Interviewer: The starting design is this nanobody: QVQLVESGGGLVQPGGSLRLSCAASGFTFRIYAMNWVRQPPGKGLEWVSGIDHKGESTVYADSVEGRFTIIRDNDKKMVYLQMTSLKTEDTAVYYCAKDKFSFVPGNLEFFDHEGQGTQVTVSS

Its target is a bacterial DUF1844 domain-containing protein: MKLPIIKTAVEYIEENSVDHIDHTLAVLEHMSQARGLKDEELDTIGELISNLAGALEVHNSIQNGAEKRQALNDFMQRVLGSIDK

Predicted complex (target, then binder):
Amino acid sequence: MKLPIIKTAVEYIEENSVDHIDHTLAVLEHMSQARGLKDEELDTIGELISNLAGALEVHNSIQNGAEKRQALNDFMQRVLGSIDK
Amino acid sequence: QVQLVESGGGLVQPGGSLRLSCAASGFTFRIYAMNWVRQPPGKGLEWVSGIDHKGESTVYADSVEGRFTIIRDNDKKMVYLQMTSLKTEDTAVYYCAKDKFSFVPGNLEFFDHEGQGTQVTVSS
């Protein structure tokens, strides 16, 4: 997961709709079932899904009253177990 | 169909070690975060540990950090939980859980599917 990508996706939700992220996740999950994908391609799909799902979690926190910068930081700290700093 | 099959549980003395295994099939394993959850006797589900889709990020419940290690093998579609320094309070049925999305270790609301579990009993 990468904070800059999550932040950009949260900004997209603010300017558009959370539905765009939900639909993108559905497409990425479906595409991952294709035969002949290389491991690297599956890792890329998984990383995109992780970042977009992270943006949904952060957006939810903001909708429940969290300040945007704090919501982003709190989310990243929760997933920082083995994430490089 | 999604299948998660846990194994490796057993009876062990306090201070002992066990390694749990989870065999996954029926979904694109490599894109999902995976988790271990447990159910102590007479209690609800408790999240134990999570690992991201690449195996690069791991998160642990405070009660198990430093004692348990989550590992995944994407080629074999396996998740493992290496448990050491086991305590009586670790007694539970342990479940491997597929994340609903590939990102949220530690959030029980995001689990899409769970296996049938494997019993771990820690007693003298």
């Amino acid at each position: 997961m990468k904070l800059p990508i999550i932040k950009t996706a949260v900004e997209y939700i603010e300017e558009n709709s959370v539905d765009h992220i939900d639909h993108t996740l559905a497409v990425l999950e479906h595409m991952s079932q294709a035969r002949g994908l290389k491991d690297e391609e599956l890792d890329t799909i998984g990383e995109l899904i992780s970042n977009l799902a992270g943006a949904l979690e952060v957006h939810n926190s903001i909708q429940n009253g969290a300040e945007k910068r704090q919501a982003l930081n709190d989310f990243m700290q929760r997933v920082l177990g083995s994430i490089d700093k | 169909q999604v299948q998660l099959v846990e194994s490796g549980g057993g009876l062990v003395q306090p201070g002992g070690s066990l390694r749990l295994s989870c065999a996954a099939s029926g979904f694109t394993f490599r894109i999902y975060a995976m988790n271990w959850v447990r159910q102590p006797p007479g209690k609800g589900l408790e999240w134990v540990s999570g690992i991201d889709h690449k195996g690069e990020s791991t998160v642990y419940a405070d009660s198990v950090e430093g004692r348990f290690t989550i590992i995944r093998d994407n080629d074999k579609k396996m998740v493992y939980l290496q448990m050491t320094s086991l305590k009586t309070e670790d007694t539970a049925v342990y479940y491997c859980a597929k994340d609903k999305f590939s990102f949220v270790p530690g959030n029980l609301e995001f689990f899409d599917h769970e296996g049938q579990g494997t019993q771990v009993t820690v007693s003298s």

How do they sit together?

Designer: The nanobody lies against a mostly helical surface. Numbered sequentially, not by an antibody scheme, its Arg30 forms salt bridges with target Asp39 and Asp43, while its Phe101, Ser102, Phe103 and Pro105 supply packing. Every structure and binding verdict here comes from computation, not measurement.

Interviewer: Should the binder variant p.Thr28Ile/p.Ile31Thr/p.Thr58Ala/p.Phe110Tyr be considered a downgrade from this baseline?

Designer: Yes, a predicted downgrade. Binder Thr28 normally hydrogen-bonds to target Ser32, and binder Ile31 rests against target Leu42. Reversing their polarity may spoil both contacts, but the design has no reliable pose to confirm that.

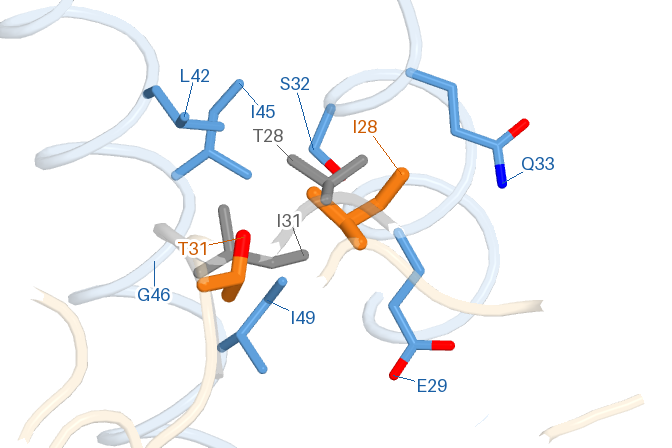
The p.Ile31Thr/p.Thr28Ile sites, with old side chains gray, new ones orange, and target residues, including Ser32 and Leu42, blue. Dashes in these pictures mark polar contacts in a single prediction; only those that persist from model to model count as bonds in the text.

Interviewer: Would p.Ser102Pro/p.Val104Ile/p.Pro105Thr/p.Asp112Leu tighten or loosen the grip?

Designer: Neither, the prediction suggests. The binder sits differently, losing the hydrogen bond from its Ser102 to target Ser50 and gaining one from its Thr105 backbone to target Ser82. These may offset each other.

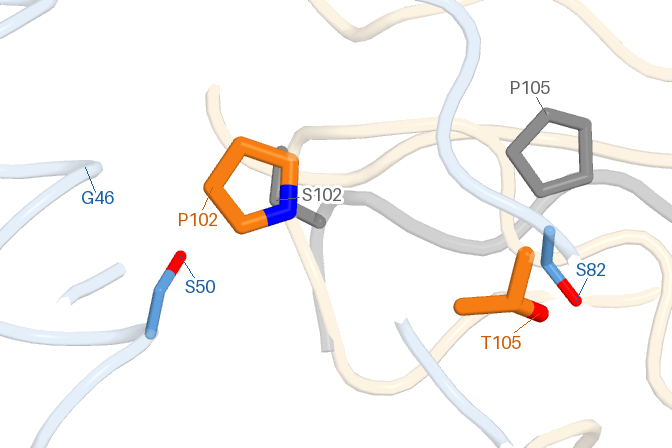
The p.Ser102Pro/p.Pro105Thr sites near target Ser50 and Ser82, with the old binder overlaid on the new pose.

Interviewer: Consider p.Phe101Leu. Does it raise, lower or preserve binding?

Designer: It is predicted to preserve it. The phenylalanine packs against target Leu25 and Ala53, whereas leucine only grazes Ala53. In this pose, the ring seems dispensable.

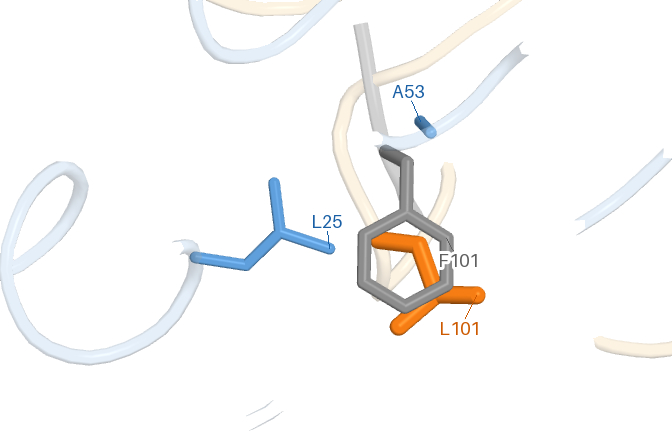
The p.Phe101Leu substitution beside target Leu25 and Ala53.

Interviewer: I need a binder at least as good as the baseline. Does p.His53Asp/p.Ser57Asn/p.Ser102Leu/p.Phe110Tyr clear that bar?

Designer: Yes, it is predicted to surpass it, and becomes the baseline. As the pose shifts, binder Tyr110 packs against target Glu57 and hydrogen-bonds to target Arg78. Binder Lys54 gains a salt bridge to target Asp43, and binder Phe101 reaches target Gly54 and Phe75. These gains may outweigh losing binder His53's contacts and placing a negative charge near target Asp43, though no single substitution can take the credit.

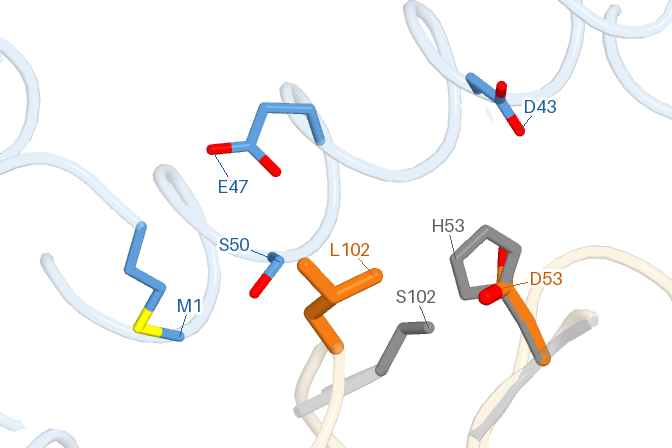
The p.Ser102Leu/p.His53Asp sites near target Asp43 and Ser50, with the old binder overlaid on the new pose.

Interviewer: What is the expected affinity change for p.Arg30Thr/p.Asn57Gly?

Designer: A large predicted decrease. Short, neutral threonine cannot replace arginine's salt bridges to target Asp39 and Asp43. That is the likelier cause, since binder position 57 has no stable contact before or after.

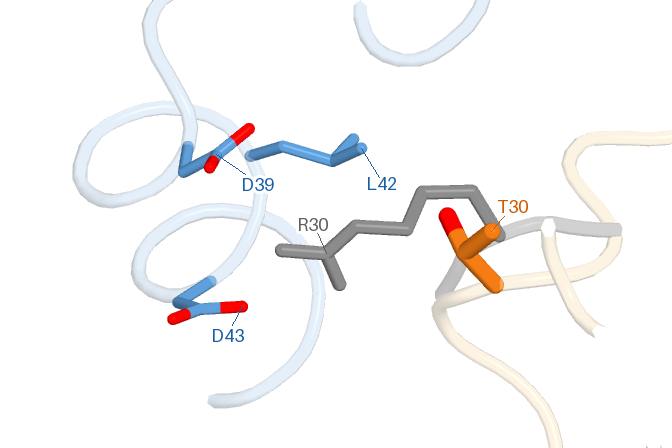
The p.Arg30Thr substitution beside target Asp39, Leu42 and Asp43.

Interviewer: What would you expect p.Asn57Glu to do to binding strength, if anything?

Designer: I would expect it to weaken binding. Neither side chain holds on to the target, but the backbone of binder Leu102 loses its hydrogen bond to target Ser50, so the effect may be indirect.

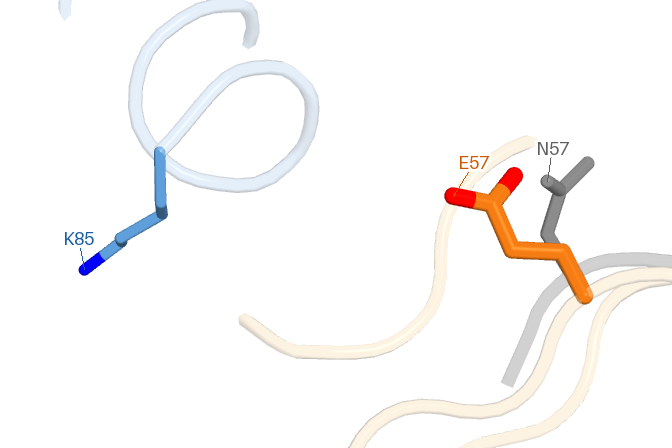
The p.Asn57Glu substitution with target Lys85.

Interviewer: Is p.Arg30Lys/p.Lys54Arg/p.Asn57Gln/p.Phe103Ile a downgrade from the baseline?

Designer: Yes, a computed downgrade. Binder Arg54 keeps the bridge to target Asp43, and binder Gln57 gains a hydrogen bond to the target's Ile83 backbone. However, binder Lys30 loses both of arginine's salt bridges, suggesting that arginine's reach and forked tip matter beyond charge alone.

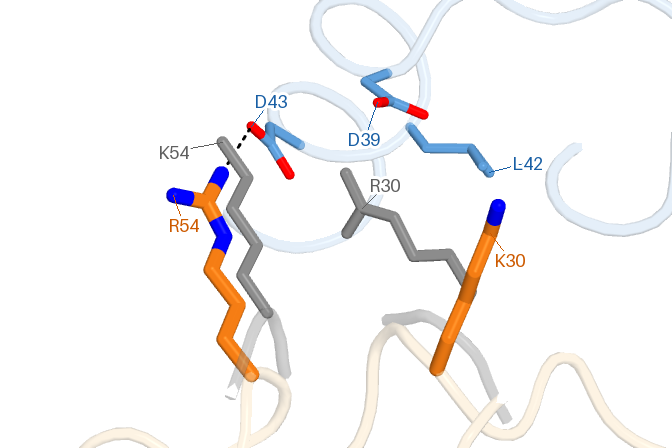
The p.Arg30Lys/p.Lys54Arg sites beside target Asp39 and Asp43.

Interviewer: Would p.Phe101Tyr/p.Phe103Tyr/p.Val104Ile/p.Pro105Thr tighten or loosen the hold on the target?

Designer: Likely neither, as modelled. Binder Tyr103 adds hydrogen bonds to target Glu47 and the Met1 backbone, while binder Tyr101 trades packing on target Gly54 and Glu57 for Ser50. New hydrogen bonds may gain little when they replace bonds to water.

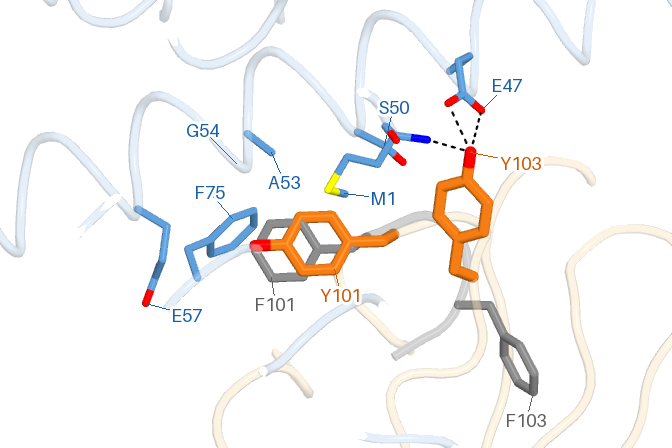
The p.Phe101Tyr/p.Phe103Tyr sites with target Met1, Glu47 and Phe75.

Interviewer: Take p.Arg30Phe/p.Pro105Phe. Is binding raised, lowered or preserved?

Designer: Lowered, in the prediction. Binder Phe105 gains packing against target Phe75 and Arg78. Binder Phe30 still meets target Leu42 but cannot pair with the nearby aspartates, and the added packing apparently fails to compensate.

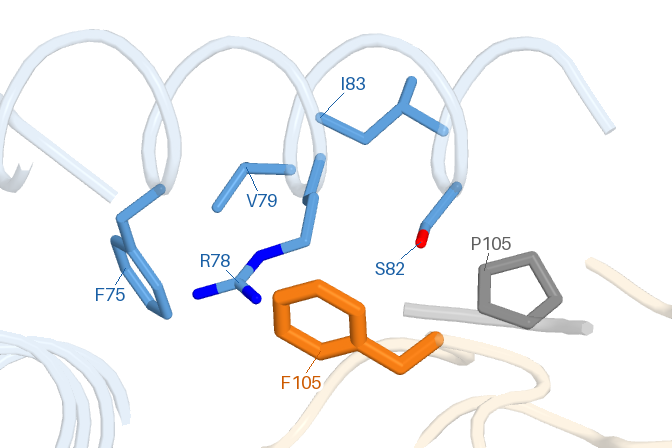
The p.Pro105Phe substitution beside target Phe75, Arg78 and Ser82.

Interviewer: Does p.Asp52Gln at least match the baseline?

Designer: No, it is predicted to fall far short. Neither residue makes a lasting target contact, so the contacts leave this unexplained. The aspartate might support the shape of its own loop.

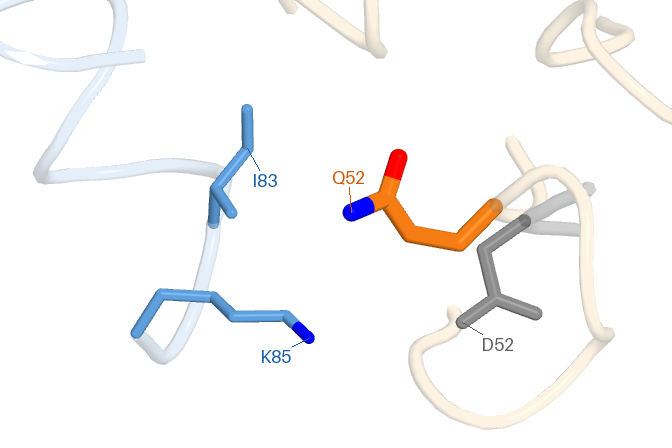
The p.Asp52Gln substitution with target Ile83 and Lys85.

Interviewer: What affinity change is expected for p.Pro105Ser/p.Asn107Gly?

Designer: A predicted increase, making this design the baseline. Where proline rests against target Ser82, serine makes a backbone hydrogen bond, and binder Glu109 gains a salt bridge to target Arg78. Removing proline and adding glycine may together let the loop settle more favorably.

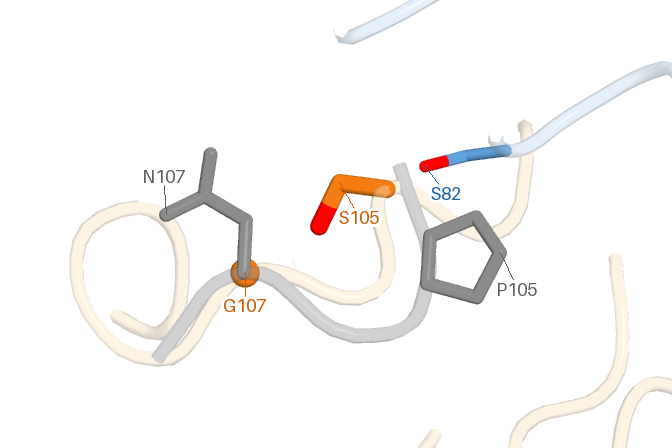
The p.Pro105Ser/p.Asn107Gly sites near target Ser82, with the old binder overlaid on the new pose.

Interviewer: What, if anything, should p.Phe101Ile/p.Gly106Ile do to binding strength?

Designer: Probably nothing, by the prediction. Binder Ile101 loses the ring's packing against target Ala53, Gly54 and Phe75. Binder Ile106 may compensate by packing against target Ser82 and bonding through its backbone to target Arg78.

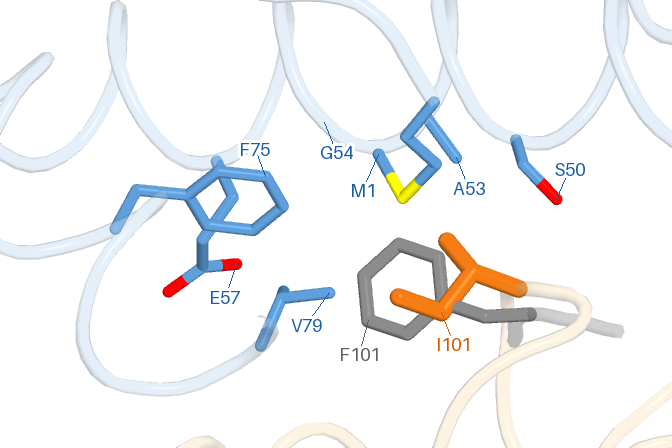
The p.Phe101Ile substitution among target Met1, Ser50, Ala53 and Phe75.

Interviewer: Should we count p.Ala33Gly/p.Leu102Ala/p.Gly107Ser/p.Glu109Leu as a downgrade?

Designer: No, it is predicted to be essentially a lateral move. Binder Ala102 gives up leucine's packing on target Gly46 and Glu47 but keeps the backbone bond to target Ser50. Binder Glu109's salt bridge also goes, so neither side chain appears essential.

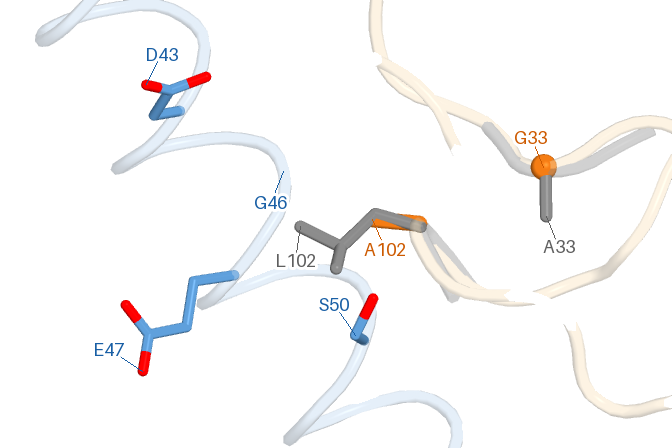
The p.Leu102Ala/p.Ala33Gly sites with target Gly46, Glu47 and Ser50.

Interviewer: Would p.Arg30Met/p.Phe101Asn tighten or loosen the grip?

Designer: Loosen it greatly, according to the prediction, and no dependable pose emerges. Methionine lacks the charge that pairs with target Asp39 and Asp43, and asparagine lacks the ring that meets target Met1 and Phe75. Losing both together is plausibly too much.

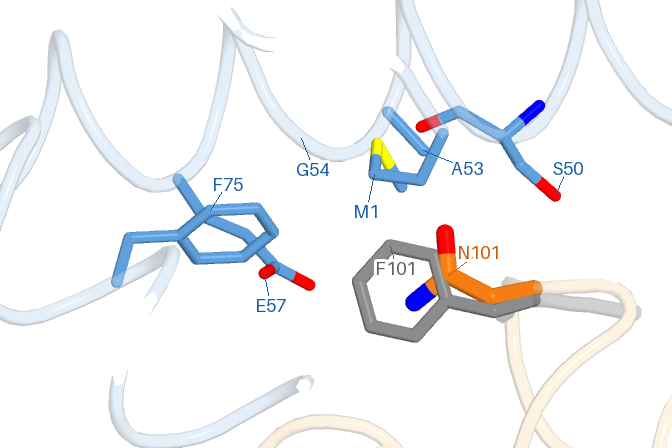
The p.Phe101Asn substitution with target Met1, Ala53 and Phe75.

Interviewer: Consider p.Arg30His/p.Tyr32Phe/p.Asp53Arg/p.Lys100Ile. Does binding rise, fall or hold?

Designer: Predicted binding falls sharply. The design removes binder Arg30, the Tyr32 hydroxyl that bonds to target Glu29, and the Lys100 charge that pairs with target Glu57. Arginine at binder position 53 might suit target Asp43, but without a trustworthy pose its contribution is unclear.

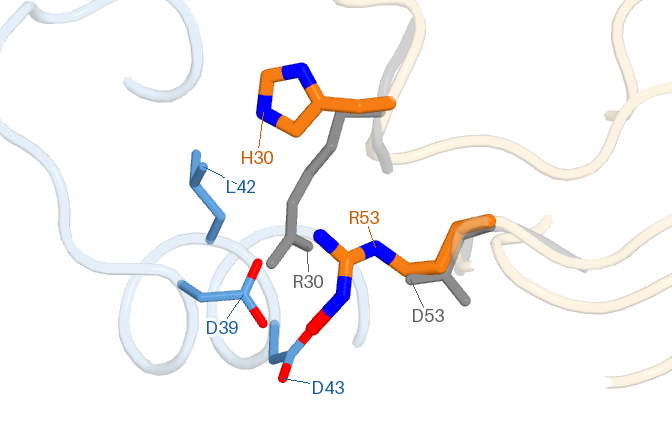
The p.Arg30His/p.Asp53Arg sites with target Asp39, Leu42 and Asp43.

Interviewer: I need to equal the baseline or better. Does p.Arg30Tyr/p.Tyr32Lys manage that?

Designer: No, its computed binding falls far short. Binder Lys32 makes a salt bridge with target Glu29, but binder Tyr30 retains only the packing against target Leu42. One new ion pair seems a poor exchange for arginine's two and the original tyrosine's packing.

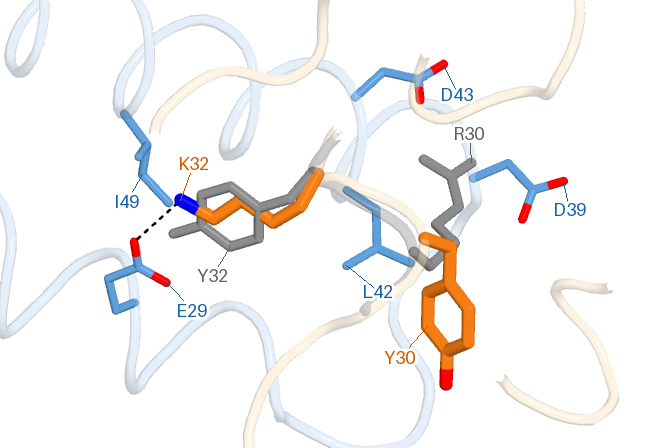
The p.Arg30Tyr/p.Tyr32Lys sites beside target Glu29, Asp39, Leu42 and Asp43.

Interviewer: How is affinity expected to change with p.Val104Phe?

Designer: It is expected to decrease. Valine only brushes target Ser82 and Ile83, while phenylalanine packs against Ser82. That added contact does not explain the loss, although a bulky ring may be a poor partner for a small polar residue.

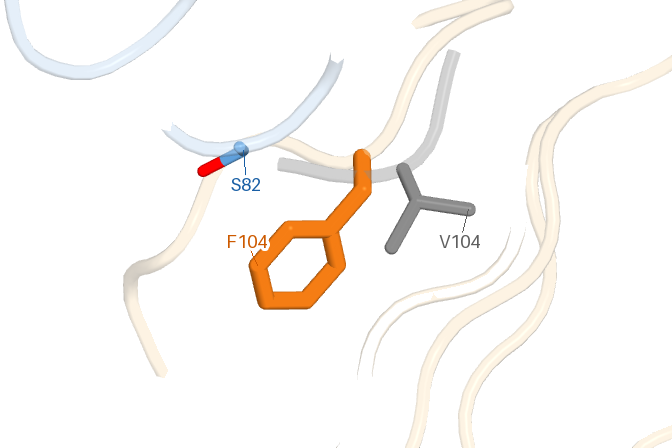
The p.Val104Phe substitution beside target Ser82.

Interviewer: Tell me what you expect p.Lys100Asn to do to binding.

Designer: Probably weaken it, going by the prediction. The shorter, neutral asparagine loses the salt bridge to target Glu57 and hardly reaches target Ala53. Despite gains elsewhere in the loop, this lone substitution points to a useful charge pair.

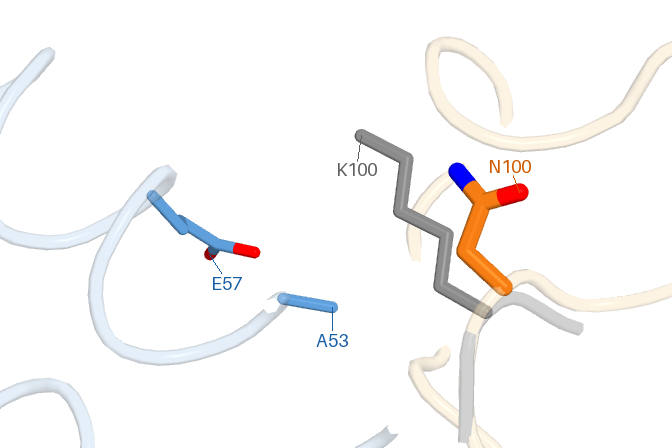
The p.Lys100Asn substitution beside target Ala53 and Glu57.

Interviewer: Would p.Tyr110Phe be a downgrade from the baseline?

Designer: No, a predicted upgrade, and it is kept. Removing the hydroxyl replaces a hydrogen bond to target Arg78 with packing against it, while contacts with target Glu57 and Phe75 remain. A plain ring may fit this patch better, even though tyrosine arrives as part of an earlier improvement.

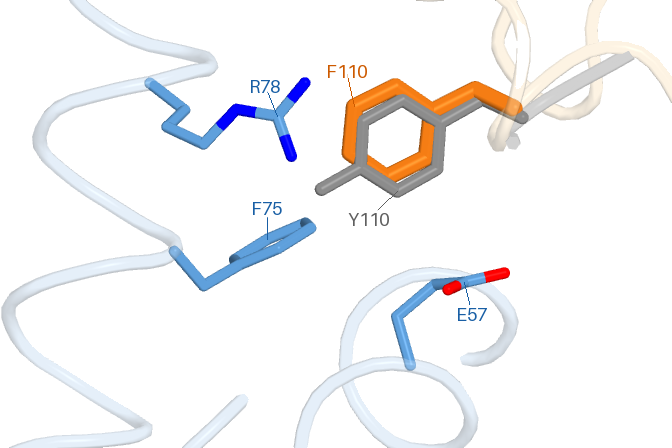
The p.Tyr110Phe substitution among target Glu57, Phe75 and Arg78.

Interviewer: Which design is best overall?

Designer: The one carrying p.His53Asp/p.Ser57Asn/p.Ser102Leu/p.Pro105Ser/p.Asn107Gly, with its original Phe110 restored. It is predicted to bind far better than the starting design, with a confidently modelled interface. Its sequence is: QVQLVESGGGLVQPGGSLRLSCAASGFTFRIYAMNWVRQPPGKGLEWVSGIDDKGENTVYADSVEGRFTIIRDNDKKMVYLQMTSLKTEDTAVYYCAKDKFLFVSGGLEFFDHEGQGTQVTVSS

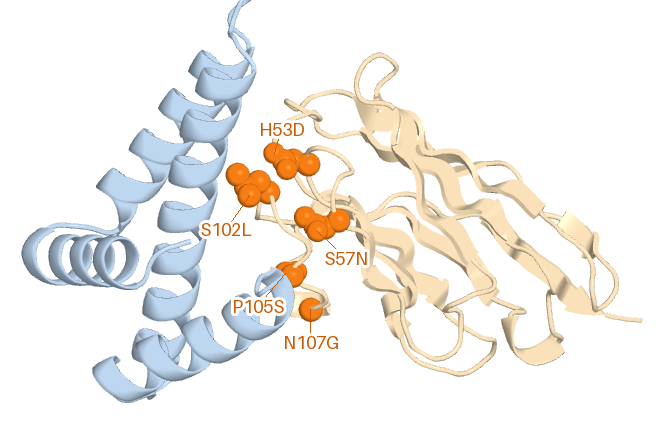
The final complex, with the target pale blue, the binder pale orange, and side chains that differ from the start as orange spheres.

Interviewer: What does this target want from a binder?

Designer: The predictions favor positive side chains facing its acidic residues: binder Arg30 at target Asp39 and Asp43, binder Lys54 at target Asp43, and binder Lys100 at target Glu57. Every design replacing Arg30 fares worse, even with lysine, although each also carries other substitutions. Binder Thr28 and Tyr32 add hydrogen bonds to target Ser32 and Glu29.

Around target Met1 and Phe75, they favor hydrophobic packing, with phenylalanine preferred to tyrosine at binder position 110 and more latitude at 101. Binder Leu102 and Ser105 reach target Ser50 and Ser82 through backbone hydrogen bonds, and pairing Ser105 with Gly107 is favored. In the binder, the predictions argue against neutralizing Arg30 or Lys100, and against glutamate at 57, phenylalanine at 104, or glutamine in place of Asp52, even though that aspartate makes no stable target contact.